# Fitting a nanobody to the helices and sheet of a DUF4286 protein

A surface that mixes exposed backbone, greasy side chains and charged groups poses a chemical problem. A binder gains from covering nonpolar atoms, but every polar group it takes away from water needs a new partner. Our target, a bacterial DUF4286 domain-containing protein, presents such a surface where a helical region meets a β-sheet. All structures and binding effects here are computed, not measured, and may be mistaken.

The target sequence is: MIGGVVLYVVSCAFTDPAVAEAWVAWLRDGHLAEVCAAGARDAQVFRIDGDALRYDVHYRFGSRAAFERYLAEAAPRLRAEGLRRFPTALGLTYTRWVGEPVARVP

The starting nanobody is: QVQLQESGGGLVQAGGSLRLSCAASGSIYSIDGAGWYRQAPGKQRELVAHSYIRVPPDYADSVKGRFTISRDNAKNTVYLQMNSLKPEDTAVYYCNALIRVSRWYWANYWGQGTQVTVSS

Predicted starting complex, target first:
């Protein structure tokens, strides 16, 4: 099934490995589950290979409607909580984007 | 490309007021969040205030009741009203904003900073 599913990516680069480690632990220990409770069907964290200390969090939503509802109703609170725990002055640089599947091989 | 530019800093006597502005320019779908940070000489940059859409603003304890963050979405500008200024508020003030650059892409940006100096 190709259509309908939305991939939401939150990417964060870090200047301090200790901050990155704490951030990943925070995701694992609760935040990923909160995003899933708010409509994501699953979540996975990837350490991105390369020189930069960077992680991608991949959330899959079952539909654009589910994702839009998450953006409107839960994302503001969850983003504010994340900023309080990990202010961007600690060296975090975020980008976020959305995609949908256009091809798949089983 | 998005740029953030702070303005409104300067020299002011203790007890005085200043209003900082952070103007965002470039490709902007919306400003989803913004915050003010400050860095005093020899210290780490610290959060002063932040505001995300549809969430009450949050403030550092040291500035609660004296500083107010606000925004003008029509001008893509975020403000920090600073009242009852103290010498301890002396710092370079920076704006950071989560900009929705397009319908499906967001990134954080920093401004260049504006100096605030509060004399006794």
């Amino acid at each position: 099934m190709i259509g309908g599913v939305v991939l939401y990516v939150v990417s964060c680069a870090f200047t301090d490995p200790a901050v990155a480690e704490a951030w990943v632990a925070w995701l694992r220990d609760g935040h990923l589950a909160e995003v899933c409770a708010a409509g994501a069907r699953d979540a996975q964290v990837f350490r991105i290979d390369g020189d930069a200390l960077r992680y991608d969090v991949h959330y899959r939503f079952g539909s654009r409607a589910a994702f839009e509802r998450y953006l409107a109703e839960a994302a503001p609170r969850l983003r504010a909580e994340g900023l309080r725990r990990f202010p961007t002055a600690l060296g975090l640089t975020y980008t976020r984007w959305v995609g949908e599947p256009v091809a798949r091989v089983p | 490309q998005v740029q953030l530019q702070e303005s409104g800093g300067g020299l002011v006597q203790a007890g005085g007021s200043l209003r900082l502005s952070c103007a965002a320019s470039g490709s902007i779908y919306s400003i989803d969040g913004a915050g003010w940070y400050r860095q005093a000489p020899g210290k780490q940059r610290e959060l002063v205030a932040h505001s995300y859409i549809r969430v009450p603003p949050d403030y550092a304890d040291s500035v609660k009741g004296r500083f107010t963050i606000s925004r003008d979405n029509a001008k893509n500008t975020v403000y920090l009203q600073m009242n009852s200024l103290k010498p301890e508020d002396t710092a370079v003030y920076y704006c950071n904003a989560l900009i929705r650059v397009s319908r499906w892409y967001w990134a954080n940006y920093w401004g260049q900073g504006t100096q605030v100096t509060v004399s006794s």

Numbering runs sequentially along each chain and follows no antibody scheme. The binder's CDR3 pairs like a β-strand with the target, its residues 104, 106 and 108 forming backbone hydrogen bonds to Val98, Arg96 and Tyr94. CDR1 and CDR2 face the helical region, and the framework covers target Thr88 and Ala89.

All substitutions are in the binder. Each mutant is made from, and compared with, the best design so far, called the baseline.

## CDR3 along the target's strand

Y105L is predicted to impair binding. The binder's Tyr105 lies against target Thr95 and Trp97, whereas leucine only grazes Arg96 and Trp97. A flat ring probably covers this face of the sheet better than a shorter, branched side chain, and tyrosine stays.

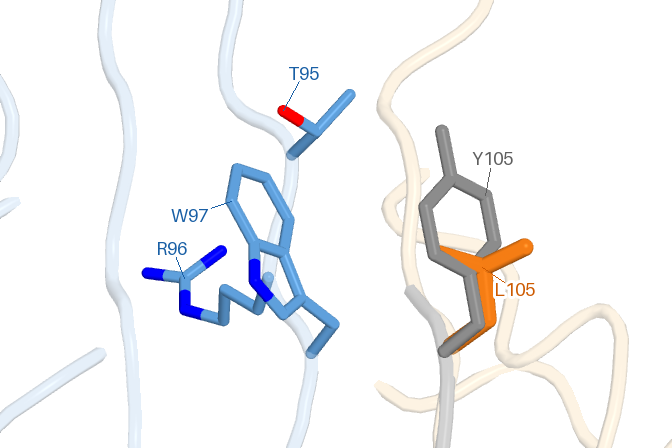
Y105L beside Thr95, Arg96 and Trp97, with the old side chain gray, the new one orange and target residues blue. Throughout, dashed lines are the polar contacts of just the one model drawn; a bond that most other predictions lack is treated as absent in the text.

A107R leaves computed binding about level. The binder's alanine hardly reaches target Tyr94 and Thr95, while arginine hydrogen-bonds to Thr95. An exposed hydrogen bond often just replaces one made with water, which may explain the lack of gain. The baseline keeps alanine.

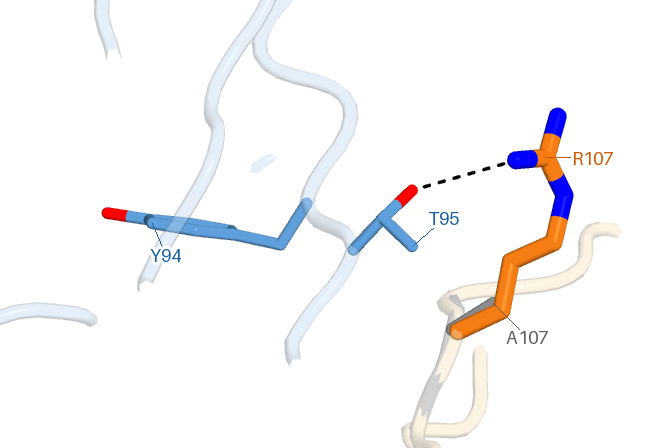
A107R with target Tyr94 and Thr95.

With N108M, predicted affinity increases sharply. The binder's Asn108 offers a backbone hydrogen bond to target Tyr94. Methionine preserves it and also settles against Thr88, Thr93 and Tyr94. The likely benefit is that a flexible, nonpolar side chain covers surface that the short amide leaves unused. This mutant becomes the baseline.

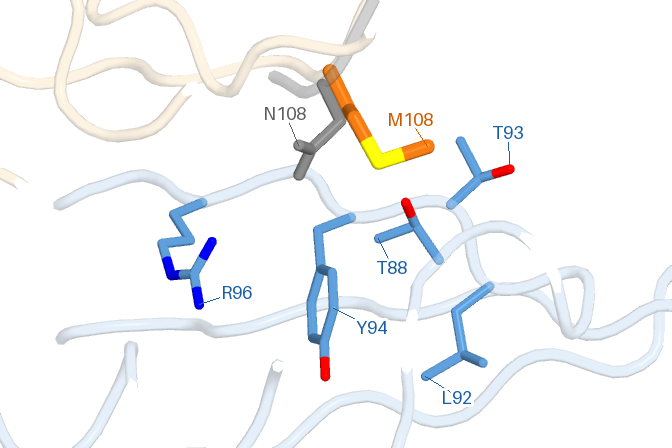
N108M among target Thr88, Leu92, Thr93, Tyr94 and Arg96.

## Around the target's arginines and Thr88

D32E + D58G + A107Q underperforms badly in silico and is discarded. In the binder, Glu32 retains the aspartate's salt bridge to target Arg79, and Gln107 touches and hydrogen-bonds to Thr95. Gly58, however, gives up the salt bridge and close contact that Asp58 has with target Arg84 in this baseline. Binder Val55 also loses target Pro76, and binder Trp110 loses Ala89. The missing charge pair is a plausible cause, but this mutant cannot separate the substitutions.

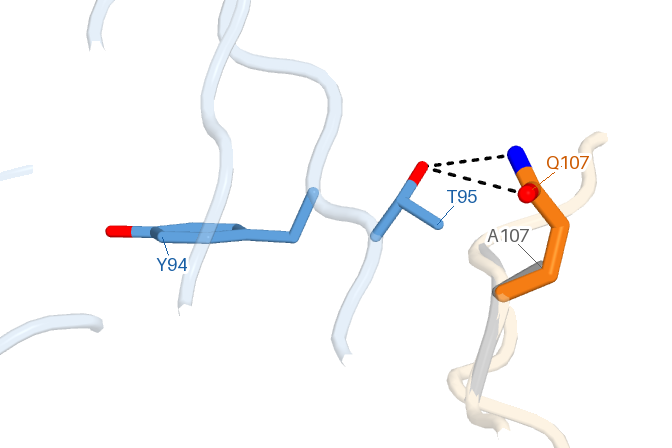
A107Q with target Tyr94 and Thr95.

L98Y is inferior by the score. The binder's Leu98 only brushes target Arg79 and Arg96, while tyrosine presses against both and hydrogen-bonds to Arg96. Binder Tyr52 also gains contact with target Pro76 and a hydrogen bond to Arg79. These additions do not explain the decline, so a richer set of contacts is no guarantee of progress. Leucine is retained.

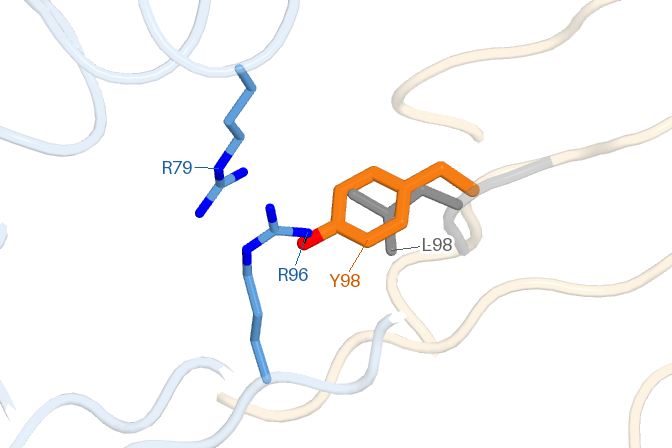
L98Y with target Arg79 and Arg96.

Computed binding goes down steeply with L98A. Even the leucine's light contact with target Arg79 and Arg96 disappears. Since both a larger and a smaller residue do worse, leucine may be the right size to fill this space or to support the binder's own loop. It stays in place.

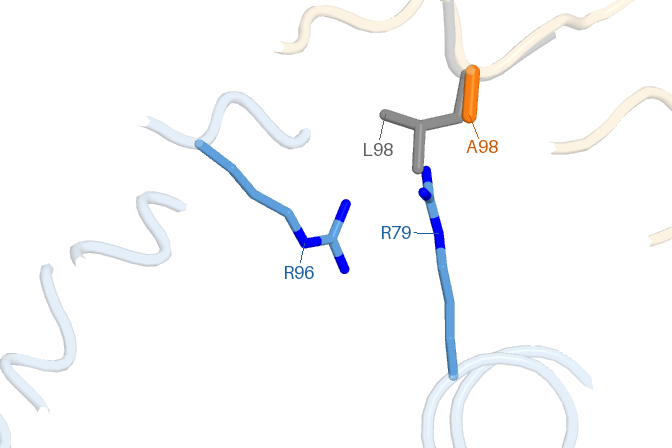
L98A with target Arg79 and Arg96.

M108Y makes little difference to predicted affinity. Tyrosine keeps the backbone bond to target Tyr94 and the contacts with Thr88 and Tyr94, while exchanging Thr93 for Leu83. Elsewhere, binder Leu98 closes on target Arg79, but binder Trp104 loses Phe67 and Glu68. Position 108 seems to accept more than one large side chain with nonpolar surface, and the baseline keeps methionine.

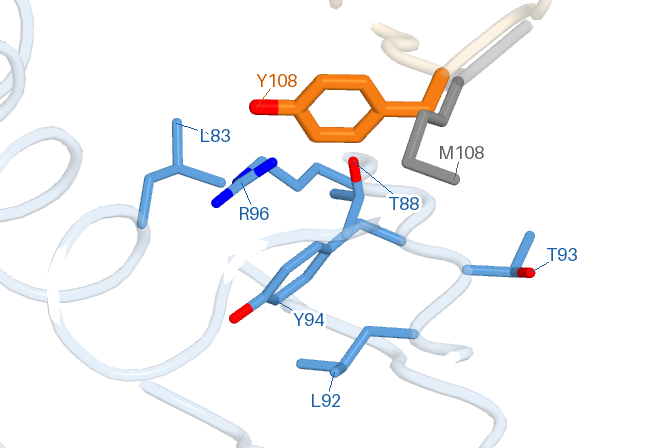
M108Y among target Leu83, Thr88, Leu92, Thr93, Tyr94 and Arg96.

D58S is predicted to impair binding severely and is dropped. The binder's Asp58 rests against target Arg84 in a salt bridge, which a neutral serine cannot form. The mutant's placement on the target is too uncertain to read new contacts from. Still, this single substitution points to the aspartate as an important residue.

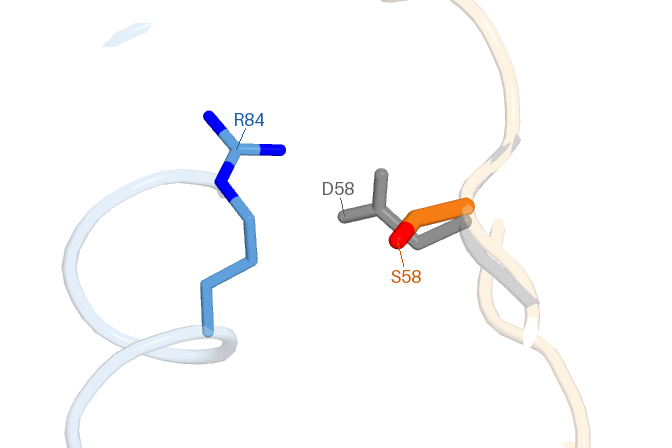
D58S with target Arg84.

R100I + R103N + M108F is far inferior by the score. In the baseline, binder Arg100 skims target Leu71, Arg103 forms a salt bridge with Glu68, and Met108 covers Thr88, Thr93 and Tyr94. The mutant yields no reliable docked arrangement and is set aside. Losing the salt bridge could matter, but no substitution can be blamed individually, particularly as tyrosine shows that position 108 can hold a ring.

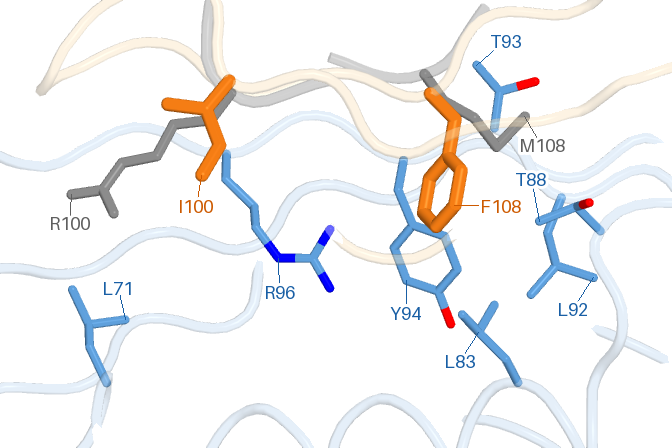
M108F and R100I with target Leu71, Leu83, Thr88, Leu92, Thr93, Tyr94 and Arg96.

Predicted affinity decreases greatly with Y52W + I53V + Y105L. In the baseline, binder Tyr52, Ile53 and Tyr105 touch target Leu83, Pro76 and Trp97, respectively. The mutant cannot be positioned with confidence, so its contacts are unknown. Y105L is unfavorable alone on the starting design and may contribute, while the roles of the CDR2 substitutions remain unresolved. None is carried forward.

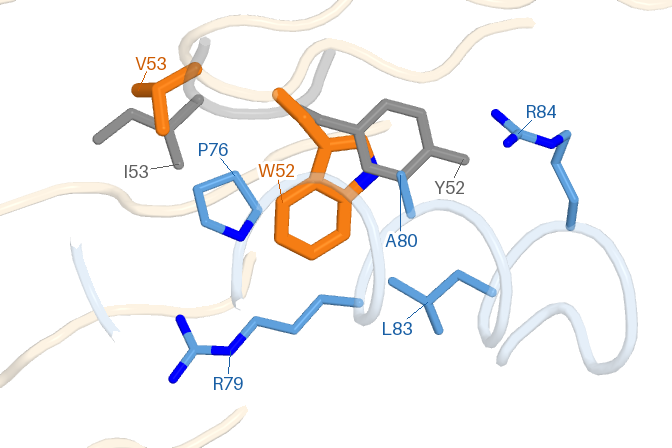
Y52W and I53V with target Pro76, Arg79, Ala80, Leu83 and Arg84.

For N96S, computed binding goes down a long way. The binder's Asn96, at the base of CDR3, hydrogen-bonds to target Thr88, whereas serine makes only a glancing contact. Serine is also polar but is shorter, so reach and geometry probably matter here. Asparagine remains.

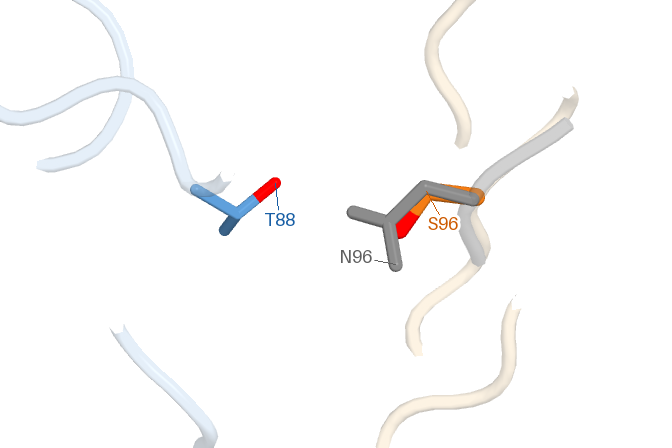
N96S with target Thr88.

D58L strongly underperforms in silico and is not adopted. Leucine still touches target Arg84, but the salt bridge is gone, and a new contact between binder Trp106 and target Phe67 does not make up for it. Leucine roughly resembles aspartate in shape, so together with the serine result this suggests that position 58 needs the negative charge.

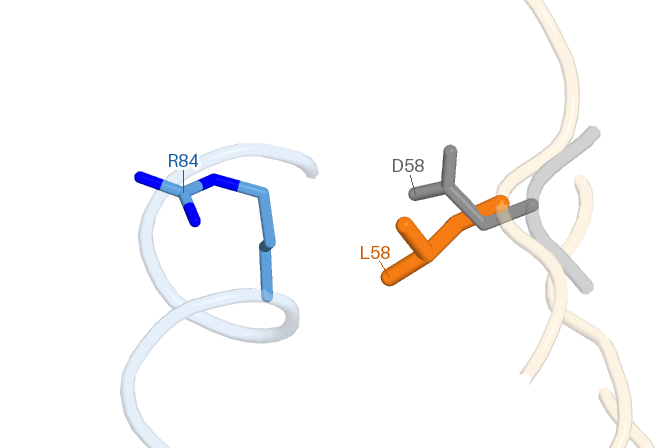
D58L with target Arg84.

## Side chains facing Leu83, Trp97 and Pro76

Y52N is much inferior by the score. The binder's Tyr52 leans on target Leu83, while asparagine holds no consistent contact with the target. A short, neutral amide apparently neither reaches the helix nor offers anything in exchange for the ring. The baseline is unchanged.

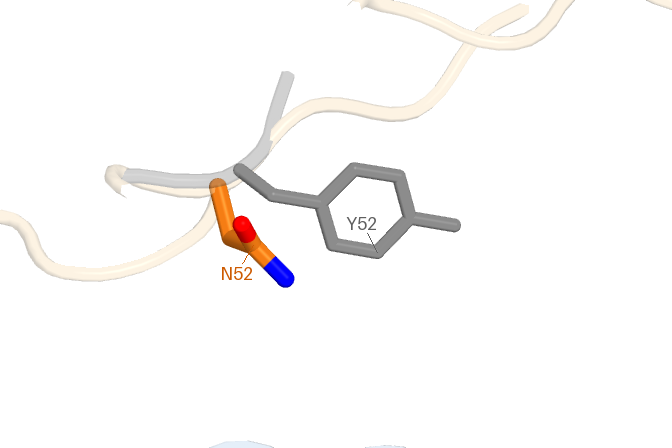
Y52N, with the old binder laid onto the new pose and no target residue close enough to be drawn.

Y105W is predicted to impair binding considerably. Both the old and the new ring lie against target Trp97, so the contacts do not account for the loss. The larger indole may fit less comfortably along the strand. With leucine also doing worse, the position appears to prefer tyrosine specifically, and it is kept.

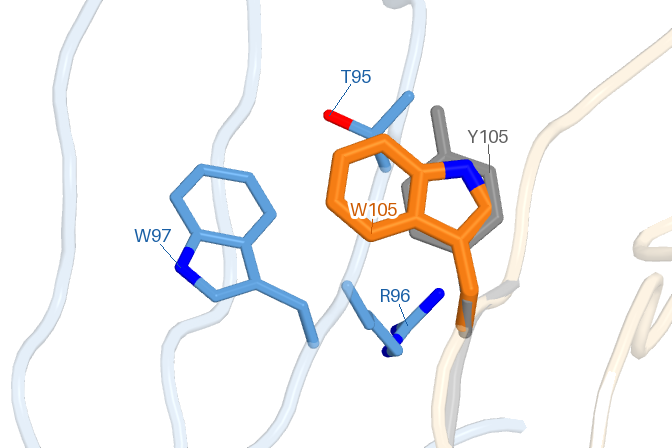
Y105W with target Thr95, Arg96 and Trp97.

Y52L brings a large decrease in predicted affinity. Leucine maintains the tyrosine's contact with target Leu83 and adds Arg79 and Ala80. At the same time, binder Asp58 loses both its contact and its salt bridge with target Arg84. A better local fit may therefore come at the expense of a more valuable interaction nearby, and the substitution is rejected.

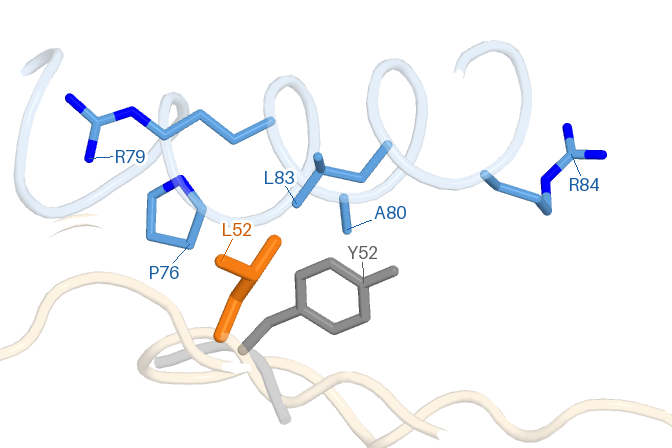
Y52L with target Pro76, Arg79, Ala80, Leu83 and Arg84.

I53T outperforms the baseline in silico. The binder's Ile53 sits against target Pro76, which threonine only just reaches, while binder Val55 gains contact with target Arg77. Threonine keeps isoleucine's β-branching but is smaller and more polar, and perhaps lets CDR2 settle differently on the helix. This mutant is the new baseline.

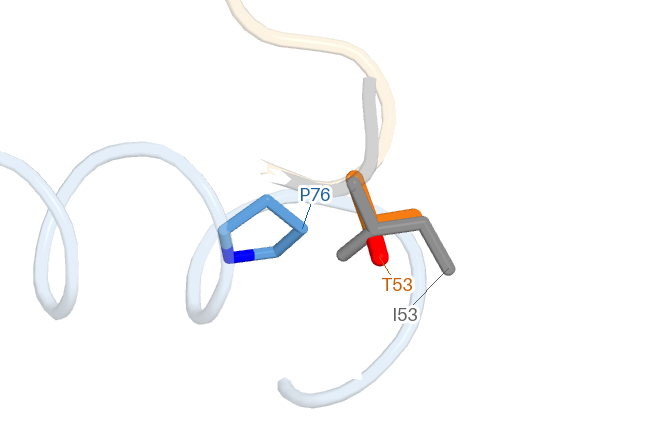
I53T with target Pro76.

## The CDR loops across the interface

With Y52E + W104Y + A107D, computed binding goes up, and all three substitutions enter the baseline. The binder's Tyr52, by now touching target Ala80 and Leu83, gives way to a glutamate that lies along Pro76, Arg79 and Ala80 and forms a salt bridge with Arg79. Binder Asp32 loses its own salt bridge to that arginine. Tyr104 keeps the backbone bond to target Val98 but gives up the tryptophan's packing with Arg64, Phe67, Glu68 and Val98.

Binder Asp107 hydrogen-bonds to target Thr95, which alanine scarcely touches. Binder Tyr37 also gains target Pro87, and binder Leu98 moves against Arg79 and Arg96. Added negative charge plausibly suits this arginine-rich site, and Glu52 offers a charge pair that asparagine and leucine cannot. Because the substitutions arrive together, however, none can claim the gain alone.

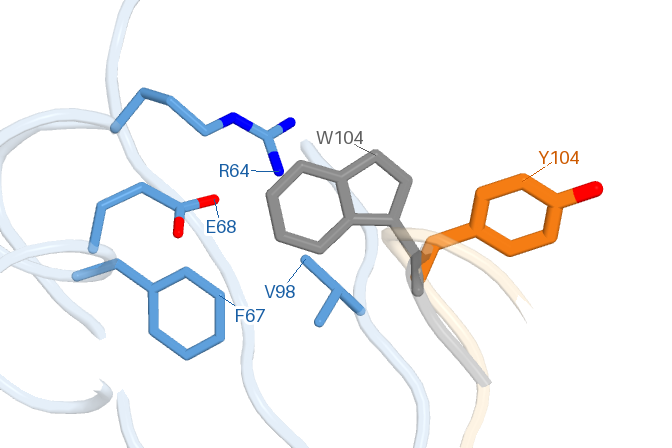
W104Y with target Arg64, Phe67, Glu68 and Val98.

Y29F is about even with the baseline by the score. Neither ring at this CDR1 position makes lasting contact with the target, so removing the hydroxyl would be expected to matter little. Tyrosine stays.

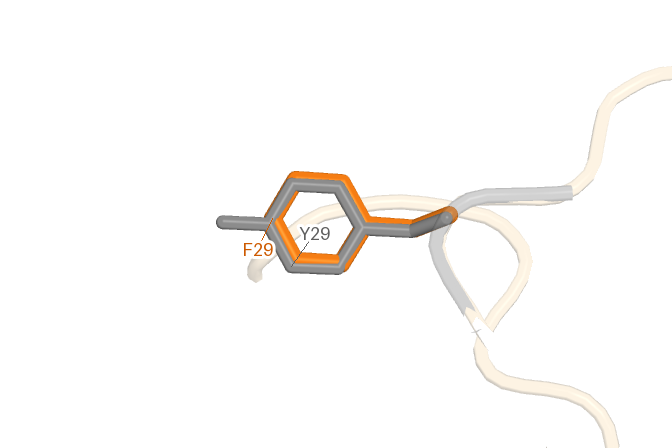
Y29F, with no target residue close enough to be drawn.

## What the target asks of a binder

The best design overall carries Y52E + I53T + W104Y + A107D + N108M. It is predicted to bind far better than the starting nanobody, and its interface is modelled with confidence.

Its sequence is: QVQLQESGGGLVQAGGSLRLSCAASGSIYSIDGAGWYRQAPGKQRELVAHSETRVPPDYADSVKGRFTISRDNAKNTVYLQMNSLKPEDTAVYYCNALIRVSRYYWDMYWGQGTQVTVSS

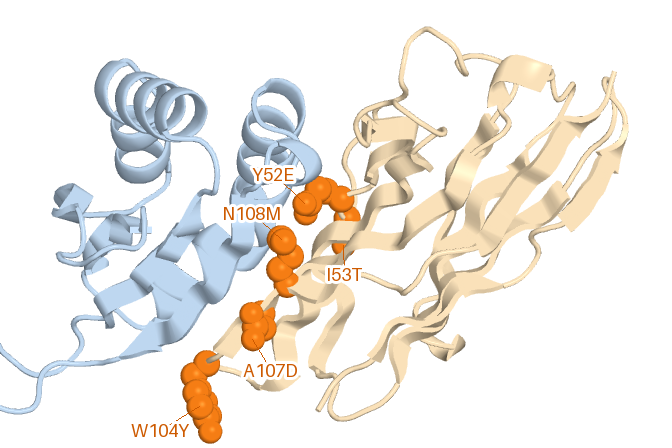
The whole final complex, with the target pale blue, the binder pale orange and side chains that differ from the start as orange spheres.

Along the sheet, the predictions favor a CDR3 that pairs its backbone with target Tyr94, Arg96 and Val98. Binder position 108 wants a large side chain with nonpolar surface: methionine gives the clearest single gain, and tyrosine does about as well. Position 105 prefers tyrosine to leucine or tryptophan, position 98 prefers leucine to alanine or tyrosine, and position 96 favors an asparagine that reaches target Thr88. Binder Trp106 spans target Tyr8, Leu71 and residues 96 to 98, and framework Tyr37 and Trp110 cover the Thr88 region, though none of these three is tested by substitution.

On the helical side, the predictions favor complementary charge, above all binder Asp58 opposite target Arg84. The best design also pairs binder Glu52 with Arg79 and binder Arg103 with Glu68, although neither pair is tested in isolation. Threonine is preferred to isoleucine at binder position 53, while positions 29 and 107 seem to allow some variation.

The predictions argue against neutralizing position 58, shortening the side chain at 96 or 98, and placing asparagine or leucine at 52. They also warn against adding contacts for their own sake, especially where doing so disturbs the salt bridge to target Arg84.